Engineer: The target is an Ada DNA repair metal-binding domain-containing protein from Streptomyces, possibly a single domain of it: MEDHLSRLDALRFARRVFADHTARQLATIDQWIADEERRETERRQGDLTRPPAPDWLLEVGLNRDHAVYVHRGDCWNAGKRSRGVDEAGARQALADGVVACPHCRPDMV

The starting design is an antibody Fv, numbered sequentially along each chain: VH: QVQLVQSGAEVKKPGSSVKVSCKASGYNLRDLHISWVRQAPGQGLEYLGYIGFWRLYSNYNDKFKGRVTITADKSTSTAYMELSSLRSEDTAVYYCARFPARLKPHEPAVWGQGTMVTVSS VL: DVVMTQSPLSLPVTLGQPASISCRSSQSLLDSNGDTLLYWFQQRPGQSPRRLIYKASNRDSGVPDRFSGSGSGTDFTLKISRVEAEDVGVYYCMQTLHWPSTFGQGTKLEIK

The two are predicted to dock like this:
Amino acid sequence: MEDHLSRLDALRFARRVFADHTARQLATIDQWIADEERRETERRQGDLTRPPAPDWLLEVGLNRDHAVYVHRGDCWNAGKRSRGVDEAGARQALADGVVACPHCRPDMV
Amino acid sequence: QVQLVQSGAEVKKPGSSVKVSCKASGYNLRDLHISWVRQAPGQGLEYLGYIGFWRLYSNYNDKFKGRVTITADKSTSTAYMELSSLRSEDTAVYYCARFPARLKPHEPAVWGQGTMVTVSS
Amino acid sequence: DVVMTQSPLSLPVTLGQPASISCRSSQSLLDSNGDTLLYWFQQRPGQSPRRLIYKASNRDSGVPDRFSGSGSGTDFTLKISRVEAEDVGVYYCMQTLHWPSTFGQGTKLEIK
């Protein structure tokens, strides 16, 4: 009894099923693209409105009882236990013998 | 997502200068630091220096100090490396690279495609 | 400058066999926070380098688990448990604790 469906009708049905499936997959990918575009915009906007990072960082070691580095505020080599300090605090730490980070050279301001 | 795209190949005469650009996309500018690394033909990798985009701090390998200048333009997210007084031994592929901050080590290390600079009389 | 010494510099390997690359630094790479700032890169022929391992032993996302890094202090090893044809290239170690950052000389991995 399926012999009464034309071959043309069967091919048109198959094409429609494939098109619908492909459209759903593309819609999913489009949503992922839109989400990522939004995230990039939000990061850019957040950067423009974020308070300035501190000018100086003081990094403490694992036992947290003494400073191990002084960094510039945006140093890419700053460690996890770093906190903002003012210029006077940074200068005092350097005078006390805390190591100036060689990557960002806070002692050559 | 994160990309670094460099300017095209250059052929230079000894004694001249070259300036290579590196455009970054997909980055947070406050966290963007671009390093420059070169590779002479058939040779290893050699670190030149870096620049941070937010405060525009740069630091150079003393081996190249006085000949290399690294700058950046926040508005175009582009870093530049200029090498002066070129010699034949400066013939190399010059890469820009984004190495992740120590606090975010899991973030990708990304390299530009490289810029061939050929110094020939 | 901290010298990074790789061994061997040339490493011919039969497909499916293990490979091991040594990297030694002239100074400790252990920072005051207990992190080891040693990284491994792969450079396939004609391509830019690609990071494989960060902080001595952590695989980057998308790096096959046949790659592993180990070591501490001054002695580090990159291992490939079963070499595949796509692993051909030059492997570099890099340190970022000391200024300037420095690379090993490279180890060229080839299929016999």

How does it sit?

Analyst: All structures and outcomes here are computed predictions about the interface, not measurements. Heavy-chain H33, Y50 and A101 and light-chain T96 gather around target W76, while heavy-chain Y50 and light-chain W99 rest against target H103. Heavy-chain R55 and R102 form salt bridges with target D55 and E59, respectively.

Engineer: What does heavy-chain Y57N do in the first round?

Analyst: It ranks about level with the start, which remains the working design. In CDR-H2, the tyrosine hydrogen-bonds to target R72 and lies against R72 and D74. Asparagine keeps the R72 contacts and trades D74 for a hydrogen bond to the target's C104 backbone, so the ring appears dispensable.

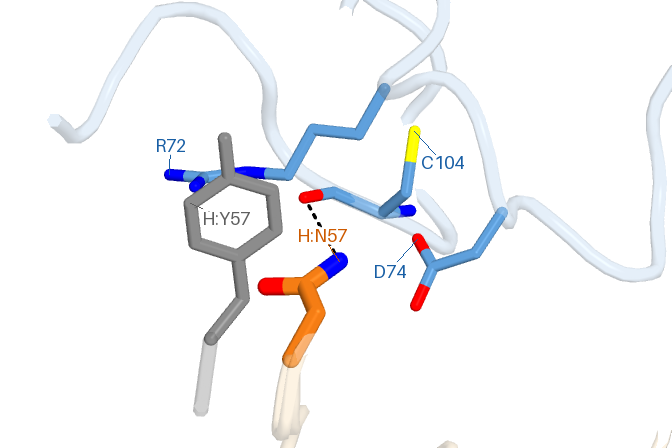
Heavy-chain Y57N, with the old side chain gray, the new one orange, and target R72, D74 and C104 blue. Here and below, any dashes link polar atoms that lie close in one sampled model; a bond that most other predictions lack is treated as absent in the text.

Engineer: And heavy-chain F99L, in CDR-H3?

Analyst: Predicted affinity holds steady, so phenylalanine stays. It only grazes target W76, whereas leucine settles against that ring. Light-chain T96 loses its own packing there, which may cancel any benefit.

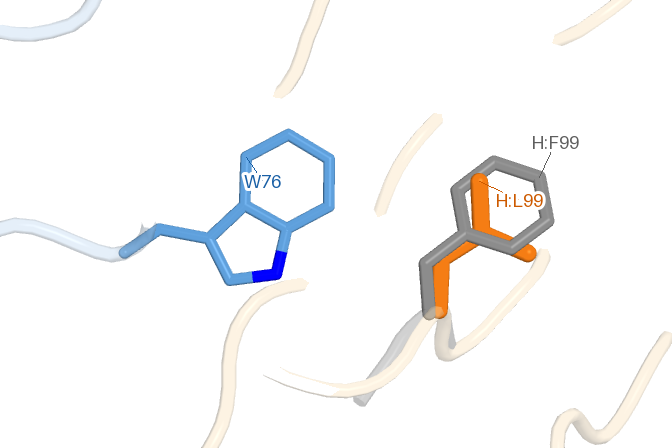
Heavy-chain F99L beside target W76, with the old binder laid onto the new pose.

Engineer: What about light-chain N33W?

Analyst: That brings a large predicted loss and is dropped. The CDR-L1 asparagine hydrogen-bonds to target R81, but the tryptophan cannot be placed reliably. Its bulk may be too much for this polar spot, though an uncertain structure cannot confirm that.

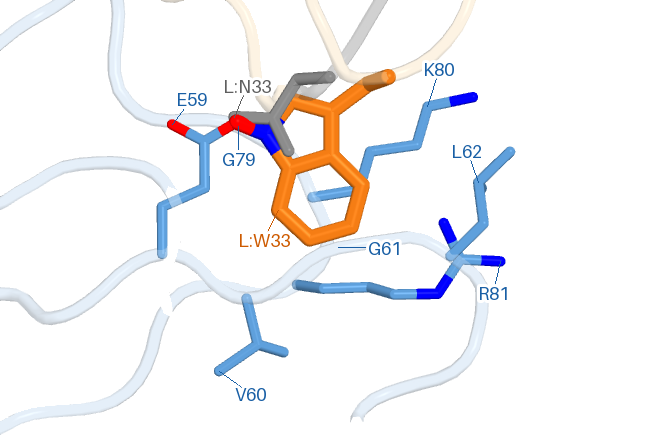
Light-chain N33W with target E59 to L62 and G79 to R81.

Engineer: How does light-chain W99S fare?

Analyst: It ranks lower, and tryptophan is retained. That CDR-L3 ring lies against target P102 and H103, while serine's placement is uncertain. A small hydroxyl side chain probably cannot supply the broad surface those target rings rest on.

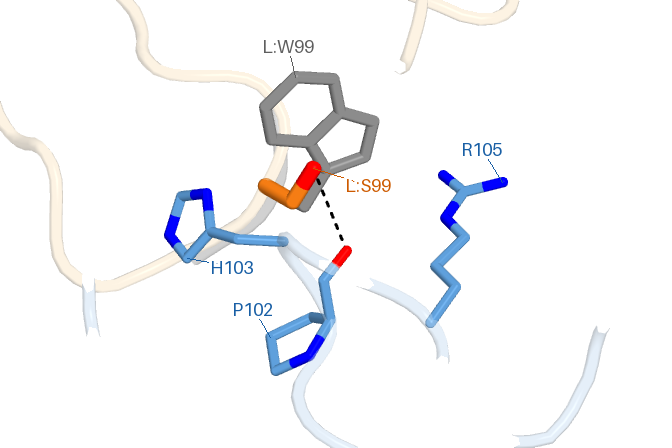
Light-chain W99S near target P102, H103 and R105.

Engineer: Back in CDR-H2, what comes of heavy-chain Y57H?

Analyst: The ranking hardly moves, and the working design stands. Histidine preserves tyrosine's hydrogen bond and packing with target R72, leaves D74, and meets C104, bonding to its backbone. Elsewhere, hydrogen bonds from heavy-chain N28 to target D47 and from the heavy-chain R55 backbone to target D74 disappear. Position 57 seems to accept various hydrogen-bonding side chains.

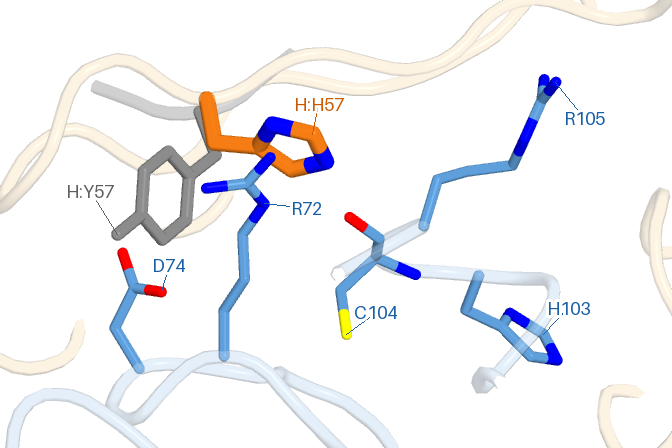
Heavy-chain Y57H with target R72, D74 and H103 to R105.

Engineer: Does heavy-chain H33F change anything?

Analyst: It performs about the same in silico and is not adopted. The CDR-H1 histidine touches target W76 and hydrogen-bonds to the D74 backbone. Phenylalanine keeps only the packing, suggesting that a ring against W76 matters more than the polar bond.

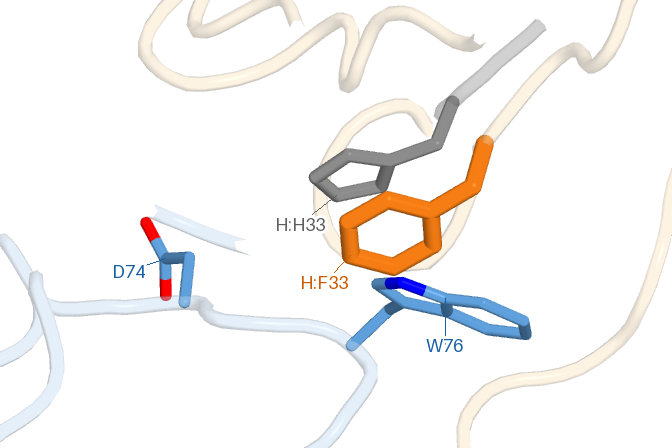
Heavy-chain H33F beside target D74 and W76.

Engineer: What happens with heavy-chain N28D, in the same loop?

Analyst: There is no clear predicted change, so asparagine remains. Its hydrogen bond to target D47 goes, as might be expected between acids, and aspartate finds no lasting partner. Heavy-chain R30 also loses its bond to the target's P51 backbone. In possible compensation, heavy-chain D31 forms a salt bridge with target R50, and heavy-chain Y57 engages target C104.

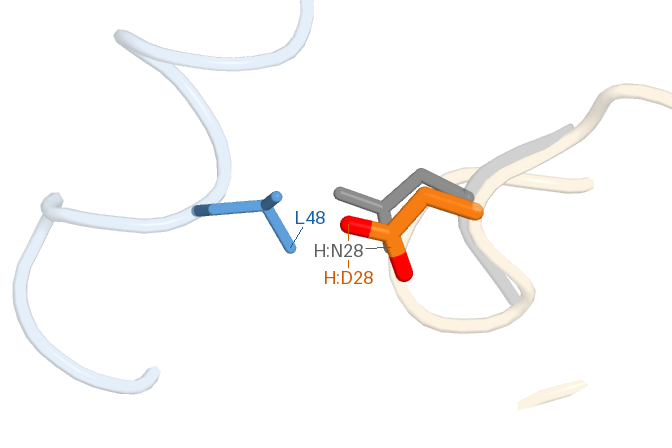
Heavy-chain N28D near target L48, with the old binder laid onto the new pose.

Engineer: And light-chain S101Y?

Analyst: It roughly ties with the working design and is set aside. The CDR-L3 serine just brushes target H103, while tyrosine presses against both W76 and H103, and heavy-chain R55 gains a salt bridge to target D74. However, heavy-chain R30 and H33 lose hydrogen bonds to the target backbone. Accommodating the large ring may cost as much as it adds.

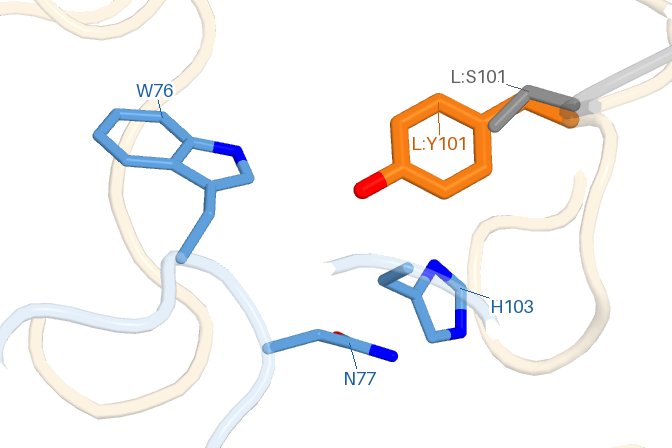
Light-chain S101Y with target W76, N77 and H103.

Engineer: How about heavy-chain R30K?

Analyst: Predicted affinity is essentially unchanged, and arginine stays. From CDR-H1, it hydrogen-bonds to the target backbone at D47, R50 and P51, but sits near R50's like charge. Lysine scarcely reaches R50, and the bond from heavy-chain N28 to target D47 also goes. Either this patch contributes little, or reduced repulsion offsets the lost bonds.

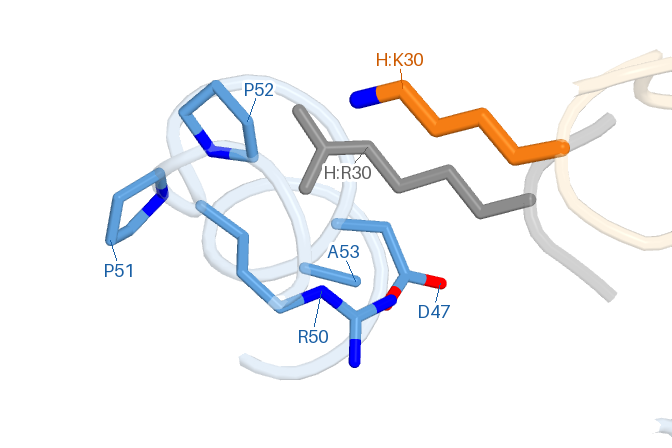
Heavy-chain R30K with target D47 and R50 to A53.

Engineer: What does heavy-chain P105D do?

Analyst: It ranks about the same and is not carried forward. Neither residue makes a persistent target contact from this CDR-H3 position. Elsewhere, heavy-chain Y57 picks up target C104 and the light-chain T96 backbone bonds to target N77, while heavy-chain R102 slips off target G79, with no evident net effect.

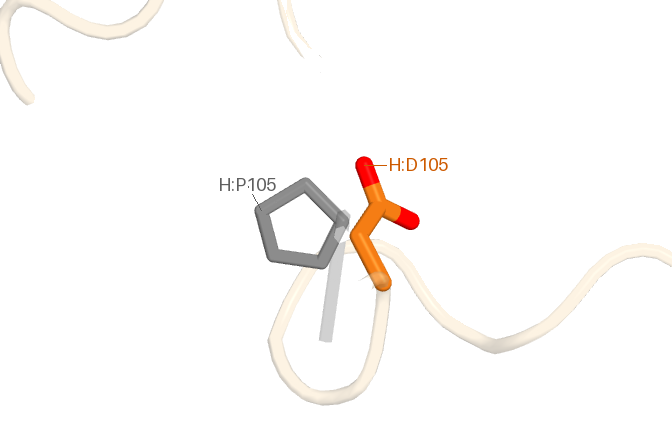
Heavy-chain P105D, with no target residue close enough to be drawn.

Engineer: And heavy-chain L103E, in the same loop?

Analyst: This replacement gives a predicted gain and enters the working design. Both leucine and glutamate lie against target G79 and K80. A negative charge plausibly suits the neighbourhood of target K80 and R81, although no salt bridge appears. Heavy-chain Y57 gains packing with target C104 and heavy-chain N28 loses its bond to target D47, so the contacts alone do not settle the cause.

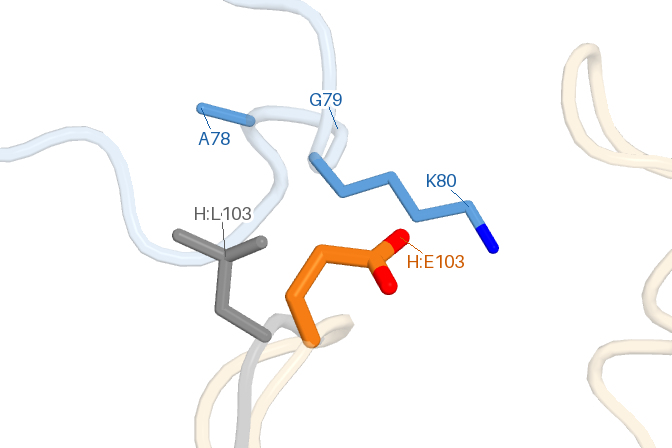
Heavy-chain L103E near target A78, G79 and K80, with the old binder laid onto the new pose.

Engineer: On that background, how does heavy-chain N59H do?

Analyst: It underperforms in silico, so asparagine is kept. In the working design, this CDR-H2 residue hydrogen-bonds to the target backbone at P102 and H103, and both bonds to and rests against R105. Histidine packs against H103 and R105 and retains the H103 bond, but loses those to P102 and R105. The compact amide probably fits this loop's polar groups better.

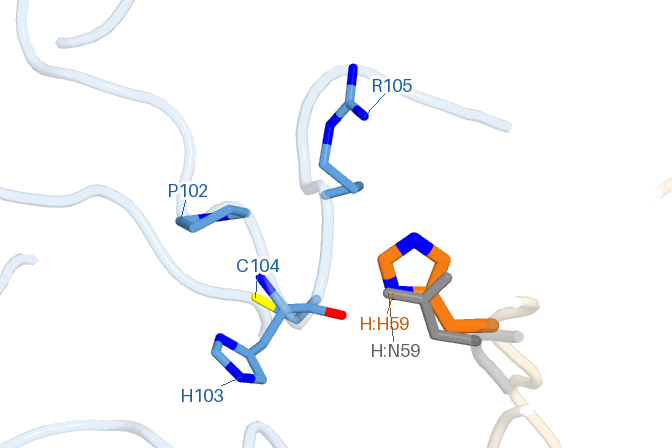
Heavy-chain N59H alongside target P102 to R105.

Engineer: What about light-chain S101I?

Analyst: Predicted affinity rises, and the replacement joins heavy-chain L103E in the working design. Where serine skims target H103, isoleucine packs against W76. Heavy-chain R30 also gains a hydrogen bond to the target's D47 backbone, and the light-chain S32 backbone gains one to target R81. Tyrosine reaches W76 too without ranking higher, so a smaller, branched hydrophobic group may fill this space with less disturbance.

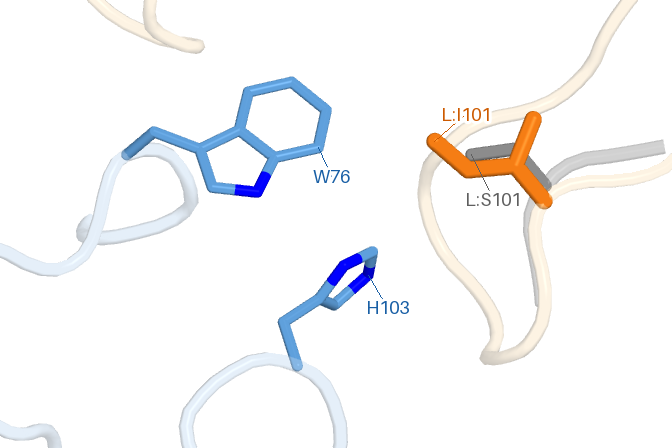
Light-chain S101I beside target W76 and H103.

Engineer: How does the round with light-chain N33D go?

Analyst: It outperforms the working design in silico and is adopted. Asparagine here rests against target K80 and hydrogen-bonds to R81. Aspartate keeps the packing and bonds to the K80 backbone instead. Its charge may suit this basic stretch enough to outweigh nearby target E59. Heavy-chain F99 gains packing with target W76 and light-chain T96 bonds to target N77, while heavy-chain R55 loses a salt bridge to target D74 and light-chain S32 its bond to target R81. The cause may therefore extend beyond this position.

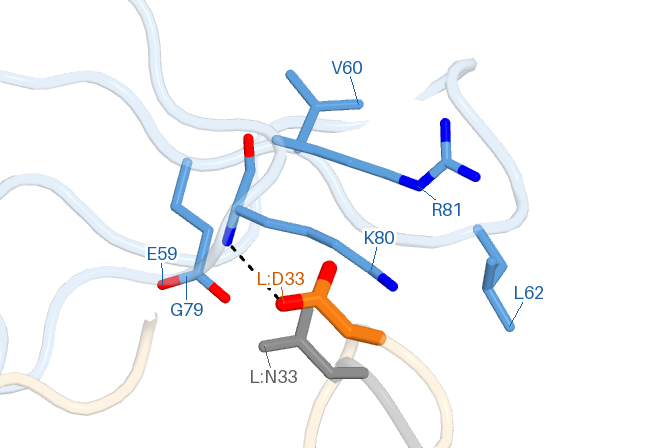
Light-chain N33D with target E59, V60, L62 and G79 to R81.

Engineer: Which design ranks highest overall?

Analyst: The one carrying heavy-chain L103E + light-chain S101I + light-chain N33D. It ranks far above the start, with moderate confidence in its predicted interface: VH: QVQLVQSGAEVKKPGSSVKVSCKASGYNLRDLHISWVRQAPGQGLEYLGYIGFWRLYSNYNDKFKGRVTITADKSTSTAYMELSSLRSEDTAVYYCARFPAREKPHEPAVWGQGTMVTVSS VL: DVVMTQSPLSLPVTLGQPASISCRSSQSLLDSDGDTLLYWFQQRPGQSPRRLIYKASNRDSGVPDRFSGSGSGTDFTLKISRVEAEDVGVYYCMQTLHWPITFGQGTKLEIK

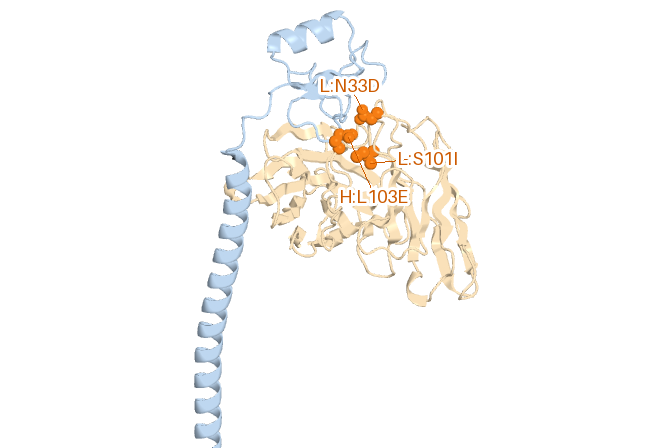
The final complex, with the target pale blue, the binder pale orange, and side chains that differ from the start as orange spheres.

Engineer: So what does this target want from a binder?

Analyst: The predictions favor close packing around target W76 and H103, supplied by rings at heavy-chain 33 and 50, tryptophan at light-chain 99 and isoleucine at light-chain 101. They also favor acids at heavy-chain 103 and light-chain 33, beside target K80, and asparagine at heavy-chain 59 to bond with the target's P102 to R105 loop. Heavy-chain R55 and R102 keep their salt bridges to target D55 and E59, though no replacement tests them.

Heavy-chain 28, 30, 57, 99 and 105 tolerate the alternatives tried. The predictions argue against a bulky ring at light-chain 33, shrinking light-chain W99 to serine, and exchanging the heavy-chain N59 amide for histidine.